The starting design is a helical minibinder of 76 residues, modelled against the ABC transporter ATP-binding protein YknY.

Target sequence: MIVSATDVTRRYGTGEATVDALRGVSVAFPPGQFTAIMGPSGSGKSTLMHILAGLDRPTEGSVVIDGTEIVGLDDAALTQLRRDKLGFIFQSFNLLPVLTAEENILLPLSIAGRKPDKAWVDTLIATVGLGDRLTHRPAELSGGQQQRVAVARALASRPAVVFADEPTGNLDSKTSDEVLQLLRRSVDEFGQTIVMVTHDPESAKIADRLLVLSDGLLAEDSAGVAPTPAAGAAPTADAGA

Starting binder: MSEVEKSAARLYEMVENGSDDIDEMLRLFVKIFRSGEPDPNDLYDLFLDLQEADMEKARRDILATVRKIQRRLAAQ

Binder helix 2 lays L26, F29, V30 and F33 across a hydrophobic surface formed by the target's L96–L99 loop and L107–I111 helix. Binder helix 3 adds Y44, F47 and L48, flanked by polar residues: N41 and D45 meet target T79, R82 and R83, while Q51 and E52 reach target N94, R153 and H50. From helix 4, K57 hydrogen-bonds to the backbone of target L55.

All complexes here are computed models, and the binding outcomes are predictions drawn from them rather than measurements. Each mutant is made from and compared with the parent, the best design so far.

## Mutant 1: D45Y+K57Q

With D45Y+K57Q, computed binding goes down sharply. In the parent, D45 forms a salt bridge with target R82 and a hydrogen bond with target T79. Tyrosine lacks the charge for that bridge, a plausible cost, but the mutant has no reliable pose and K57Q may contribute.

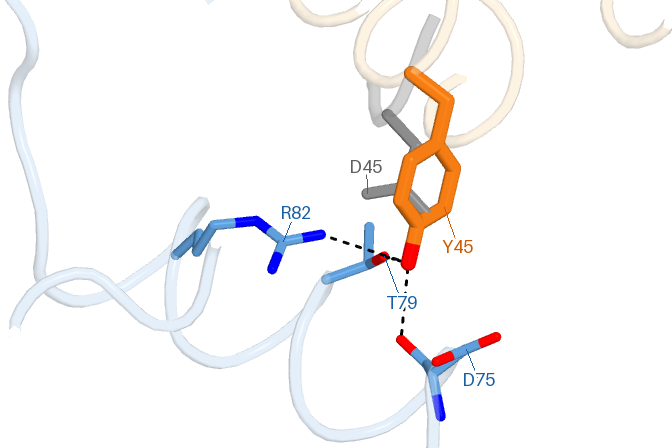
D45Y beside target D75, T79 and R82, with the old side chain gray, the new one orange and target residues blue. Only one of the repeated predictions is pictured each time, with dashes for its possible hydrogen bonds; some don't hold up in repeat predictions, and the text doesn't count them.

## Mutant 2: R27Q+F29I

R27Q+F29I is predicted to impair binding severely. The parent's R27 rests on target P97 and V98, and its F29 spans target L96 and I111. Shorter side chains may fall short of these partners, although the mutant's placement is uncertain.

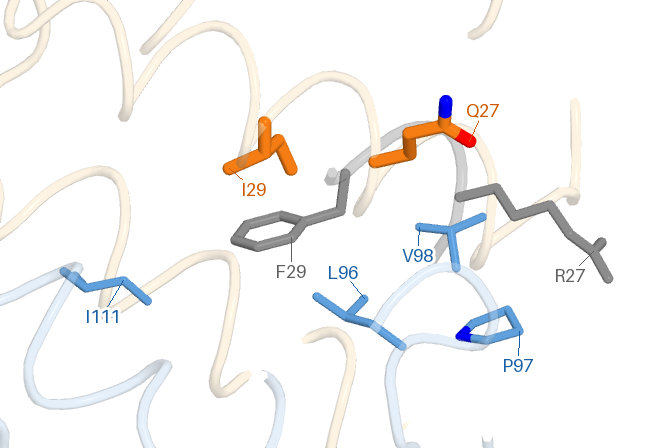
R27Q+F29I with target L96, P97, V98 and I111.

## Mutant 3: N41M+F47Y+L48Y

Predicted affinity is far lower for N41M+F47Y+L48Y, and no dependable complex emerges. Methionine gives up the amide that hydrogen-bonds to target R83. The tyrosines bring hydroxyls to positions that face target L107, I111 and F88, where burying polar groups could be costly.

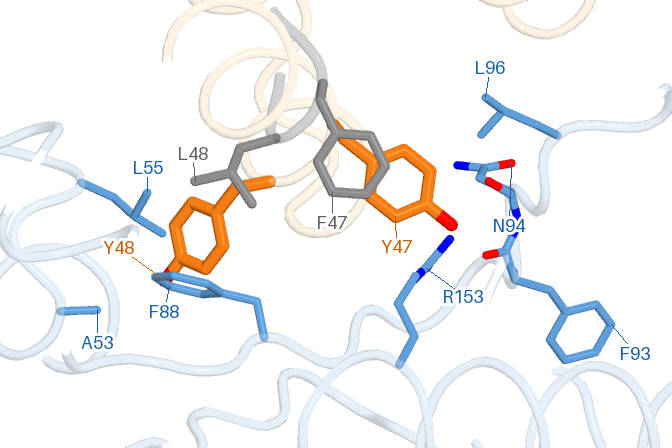
F47Y+L48Y overlaid on the parent's pose, near target F88, L96 and R153.

## Mutant 4: I22S+R27F+Y44L

I22S+R27F+Y44L is computed to be strongly unfavorable. The parent's I22 only grazes target N94, whereas Y44 lies against target R83, P108 and I111. Losing that ring may matter, but without a trustworthy pose it cannot be weighed against the other substitutions.

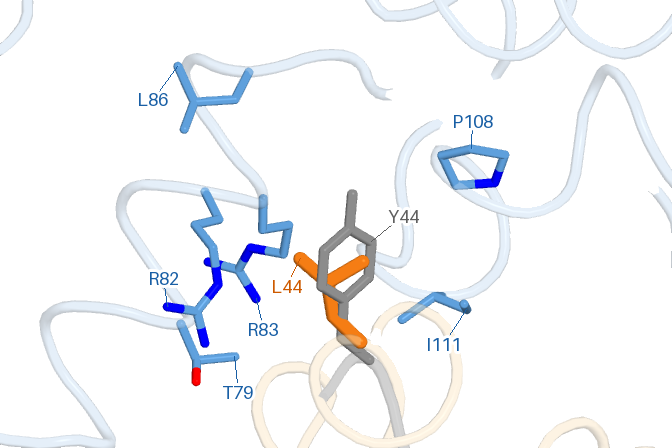
Y44L among target R83, P108 and I111.

## Mutant 5: Y44W+L48W+E52L

Y44W+L48W+E52L is expected to reduce affinity greatly. The tryptophans keep the old partners and add target T79 and F90, while L52 loses the hydrogen bond to target H50. Binder L26, F29 and F47 each lose a contact, suggesting that the larger rings disturb how both helices sit.

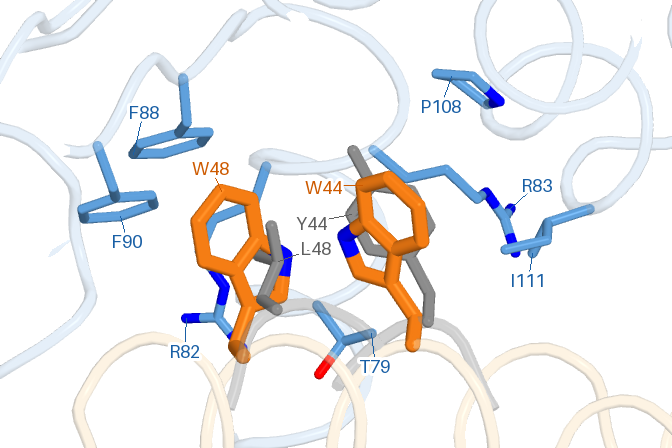
Y44W+L48W with target T79, R83, F88 and F90.

## Mutant 6: L43K+Y44F+E52Y

Computed binding falls steeply with L43K+Y44F+E52Y. K43 now touches target I111, F44 leaves target P108 for T79 and R82, and Y52 still hydrogen-bonds to target H50. A charge beside the nonpolar I111 may be a liability, and binder R27, F29 and K57 also lose contacts.

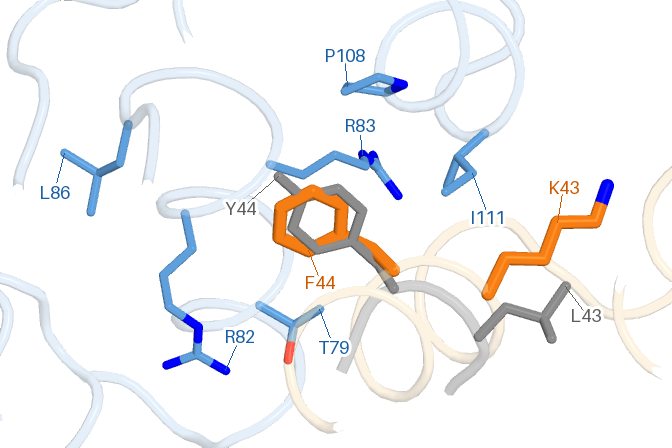
L43K+Y44F near target T79, R82, P108 and I111.

## Mutant 7: R27F+F47Q+Q51Y

For R27F+F47Q+Q51Y, predicted affinity is much lower and the binding mode is unresolved. The parent's F47 nestles among target L107, P108, I111 and R153, while its Q51 hydrogen-bonds to target N94 and R153. Exchanging aromatic and amide side chains probably mismatches both sites.

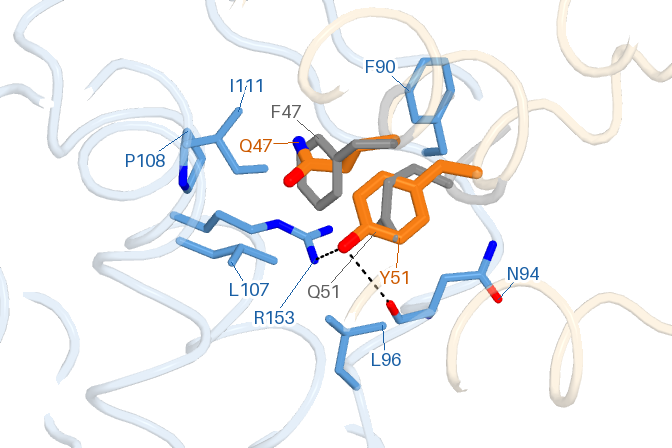
F47Q+Q51Y with target N94, L107, I111 and R153.

## Mutant 8: D45W+E52F

D45W+E52F is predicted to impair binding heavily. Bulky rings replace the carboxylates that engage target R82 and H50. The model cannot place this mutant with confidence, so the missing salt bridge, shared with mutant 1, remains only a suspect.

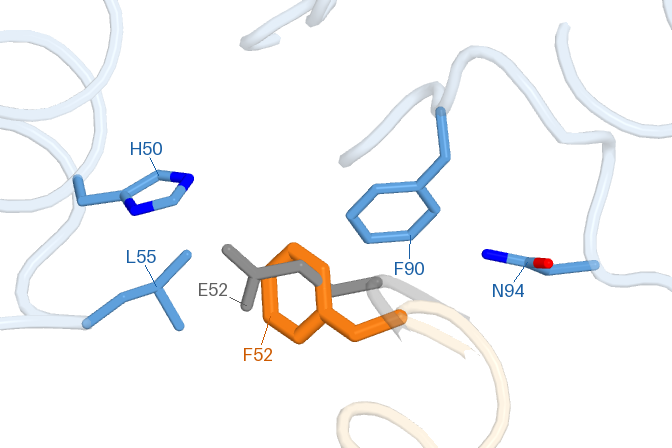
E52F near target H50, L55 and F90.

## Mutant 9: F33Y+Y44L+K57Q

F33Y+Y44L+K57Q sends computed binding far down, with no settled pose. In the parent, F33 and Y44 both lean on target I111. Adding a hydroxyl to one ring and removing the other could spoil this packing, though K57Q may share the cost.

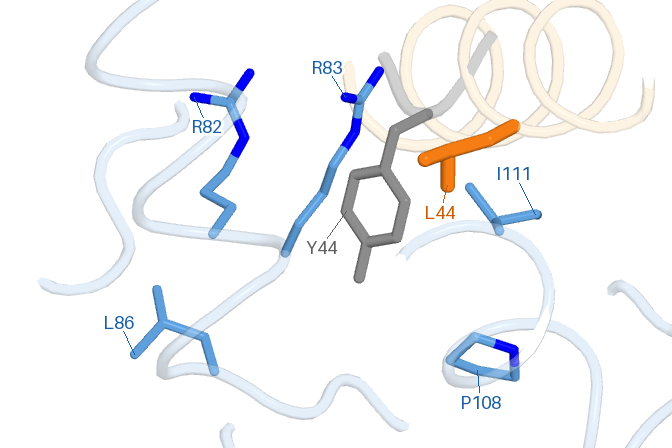
Y44L beside target R82, R83, P108 and I111.

## Mutant 10: R10K+L26F+E52M

Predicted affinity is essentially unchanged by R10K+L26F+E52M, and the parent stays. Binder position 10 makes no lasting contact, and F26 keeps target N94 and L96 but loses P97. M52 trades the hydrogen bond to target H50 for packing against target L55. That bond therefore appears dispensable here, as does binder L50's backbone bond to target N94, which also disappears.

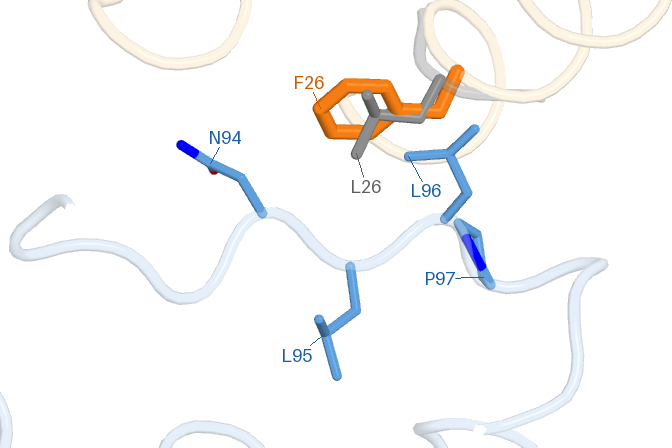
L26F along target N94, L95, L96 and P97.

## Mutant 11: Y44W+L48F+K57Q

Y44W+L48F+K57Q is computed to be unfavorable. W44 adds target T79 and F48 adds target L55 and F90, but Q57 no longer holds the target's backbone. Binder E52 also loses target H50 and F90, so the added bulk may gain contacts at its neighbors' expense.

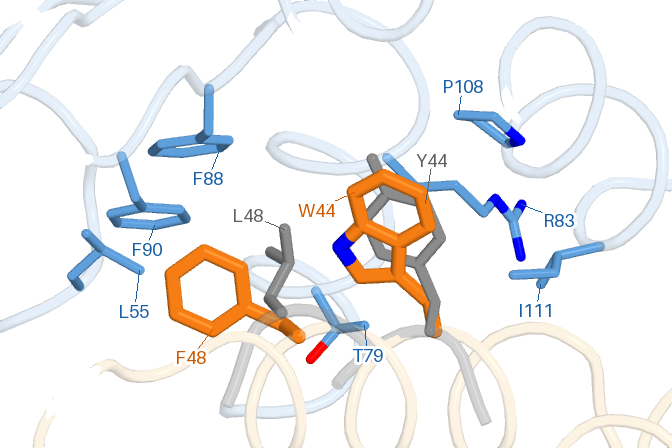
Y44W+L48F with target L55, T79, F88 and F90.

## Mutant 12: M55N+L73V

M55N+L73V is predicted to improve binding greatly, and the mutant becomes the parent. Neither the binder's loop position 55 nor position 73 in helix 4 steadily touches the target, before or after. Elsewhere, Y44 gains target T79 and R82, F47 gains target L96, and V30 loses target L99. The helices may settle differently, but direct contacts do not explain the gain.

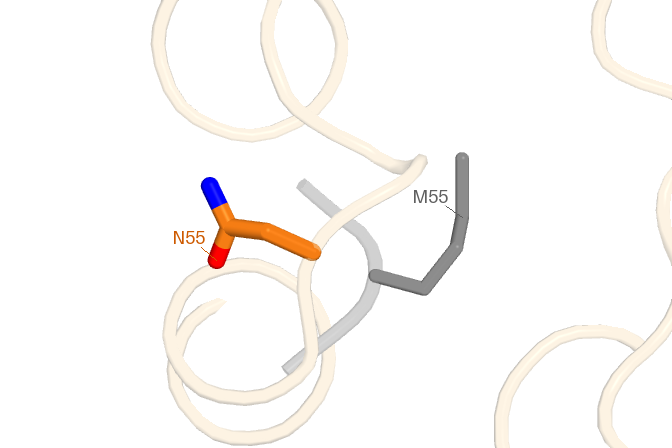
M55N, with the old binder overlaid on the new pose and no target residue near enough to draw.

## Mutant 13: P40A+D54H

P40A+D54H is expected to reduce affinity sharply, and the resulting pose is unreliable. Both original residues merely brush the target, so their contacts explain little. Proline near the start of helix 3 may help set the binder's shape.

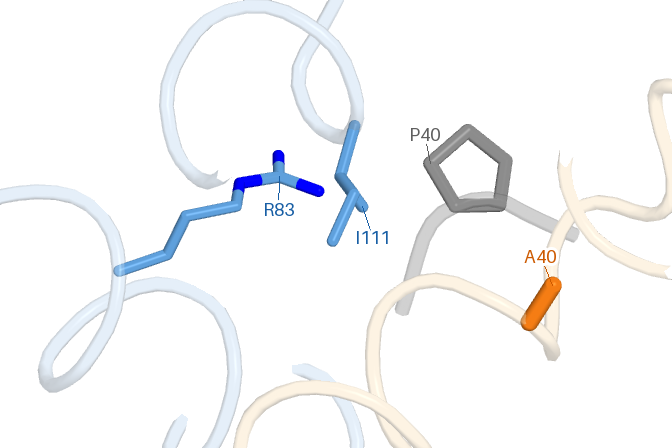
P40A overlaid on the parent's pose, beside target R83 and I111.

## Mutant 14: N41H+L43A+D54E

With N41H+L43A+D54E, predicted affinity is far lower. H41 lies against target A76, T79 and Q80 but lacks asparagine's hydrogen bond to target R83, a possible cause. Binder positions 43 and 54 remain at the fringe of the interface, though indirect effects cannot be excluded.

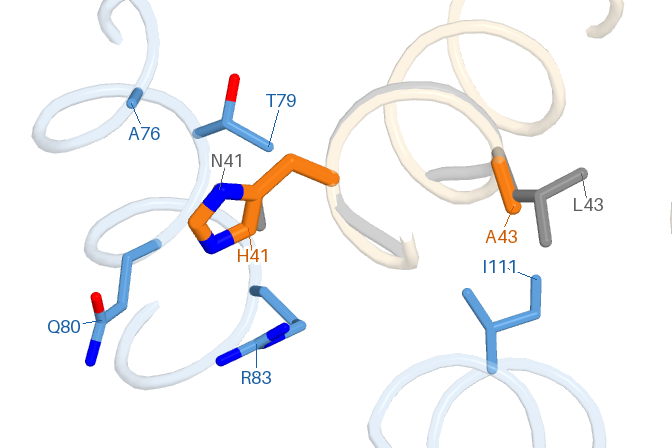
N41H+L43A with target A76, T79, Q80, R83 and I111.

## Mutant 15: Q51I+E52L

Computed binding drops a long way with Q51I+E52L. Both new side chains touch target F90, but the side-chain hydrogen bonds to target N94, R153 and H50 vanish. Since mutant 10 tolerates losing the H50 bond, Q51I seems the likelier cause.

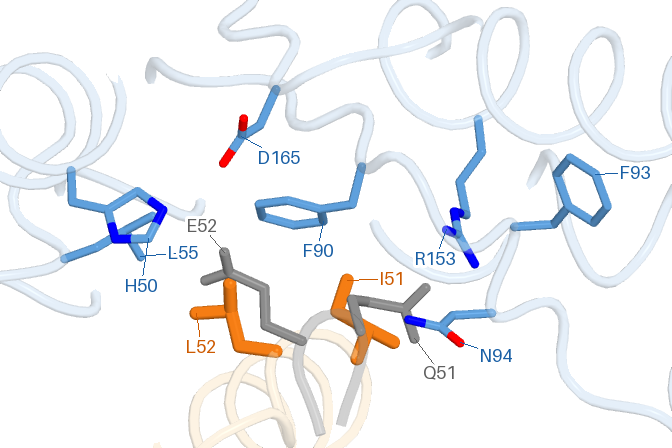
Q51I+E52L among target H50, F90, N94 and R153.

## Mutant 16: V30M+Q51N

V30M+Q51N is computed to be highly unfavorable. M30 reaches target L99, while N51 keeps the bond to target R153 but misses the backbone of target N94. Binder F47 also loses target L96. The shorter amide may fit less well, although its effect is not isolated.

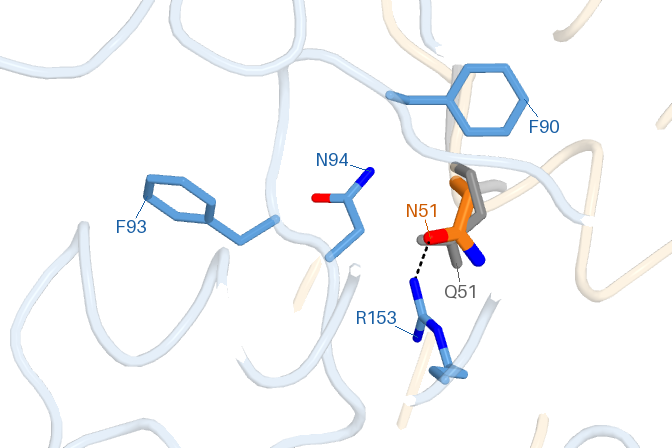
Q51N with target F90, N94 and R153.

## Mutant 17: V30Y+E56P+D61R

V30Y+E56P+D61R is expected to enhance affinity, and all three substitutions are carried forward. Y30 covers target L99 as well as L96 and V98, P56 has no lasting contact, and R61 only skims target L55. Binder K57 moves from target L55 to Y12, while Q51 loses its bond to the backbone of target N94. Broader packing, a stiffer start to helix 4 or the lysine's new partner could each contribute.

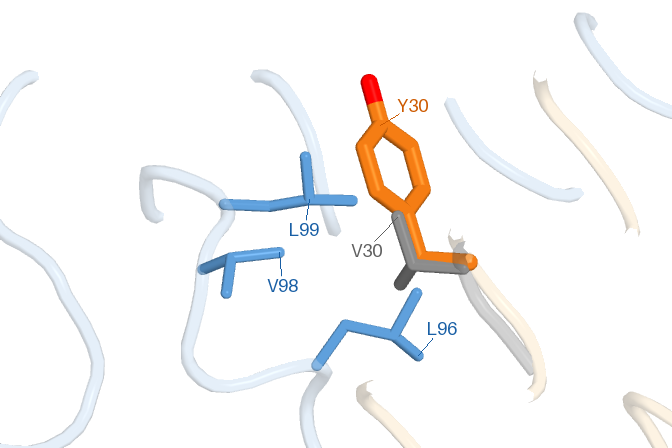
V30Y against target L96, V98 and L99.

## Mutant 18: N41S+L50I+E52D

N41S+L50I+E52D is predicted to impair binding. S41 loses the hydrogen bond to target R83, I50 loses the backbone bond to target N94, and D52 keeps glutamate's partners. As in mutant 14, releasing R83 may be costly, and binder L26, F29 and F47 also shed contacts.

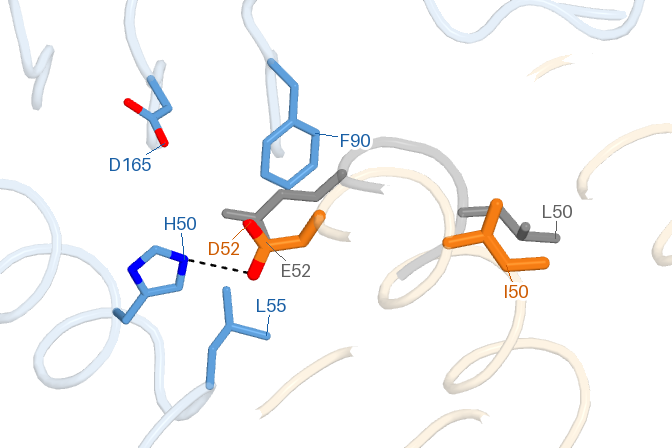
L50I+E52D near target H50, F90 and D165.

## What the target favors

The best design carries M55N+L73V and V30Y+E56P+D61R. Its modelled interface is confident, and its predicted affinity is far higher than that of the starting design.

Final binder: MSEVEKSAARLYEMVENGSDDIDEMLRLFYKIFRSGEPDPNDLYDLFLDLQEADNPKARRRILATVRKIQRRVAAQ

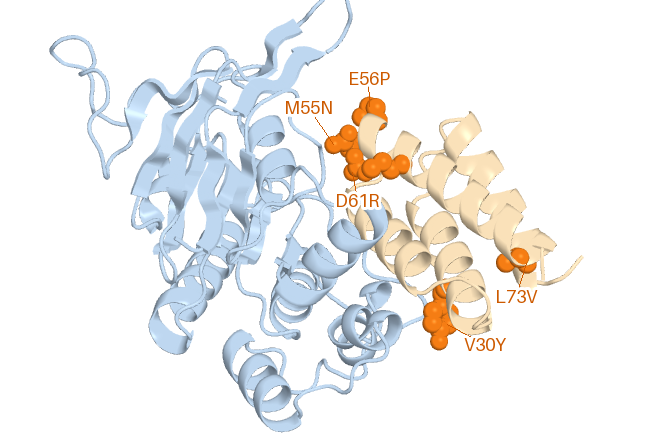
The final complex, with the target pale blue, the binder pale orange and side chains that differ from the start as orange spheres.

The predictions favor hydrophobic cover for the target's L96–L99 loop and L107–I111 helix: leucine or phenylalanine at binder position 26, and the aromatic rings of F29, Y30, F33, Y44 and F47. Against target F88, leucine is preferred at binder position 48, where every mutant with an aromatic ring fares worse.

Around this core, the models favor matched polar groups: binder N41 for target R83, a carboxylate at 45 for target R82, glutamine at 51 for target R153, and lysine at 57, which in the final complex meets target Y12 and D56. Binder position 52 appears to accept methionine as well as glutamate.

Because substitutions always come in groups, these preferences are inferences. Taken together, the predictions argue against trading the polar anchors for bulk, enlarging the helix 3 side chains simply to add contacts, or placing charge against target I111. They also favor attention to positions outside the interface, the source of the largest computed gain.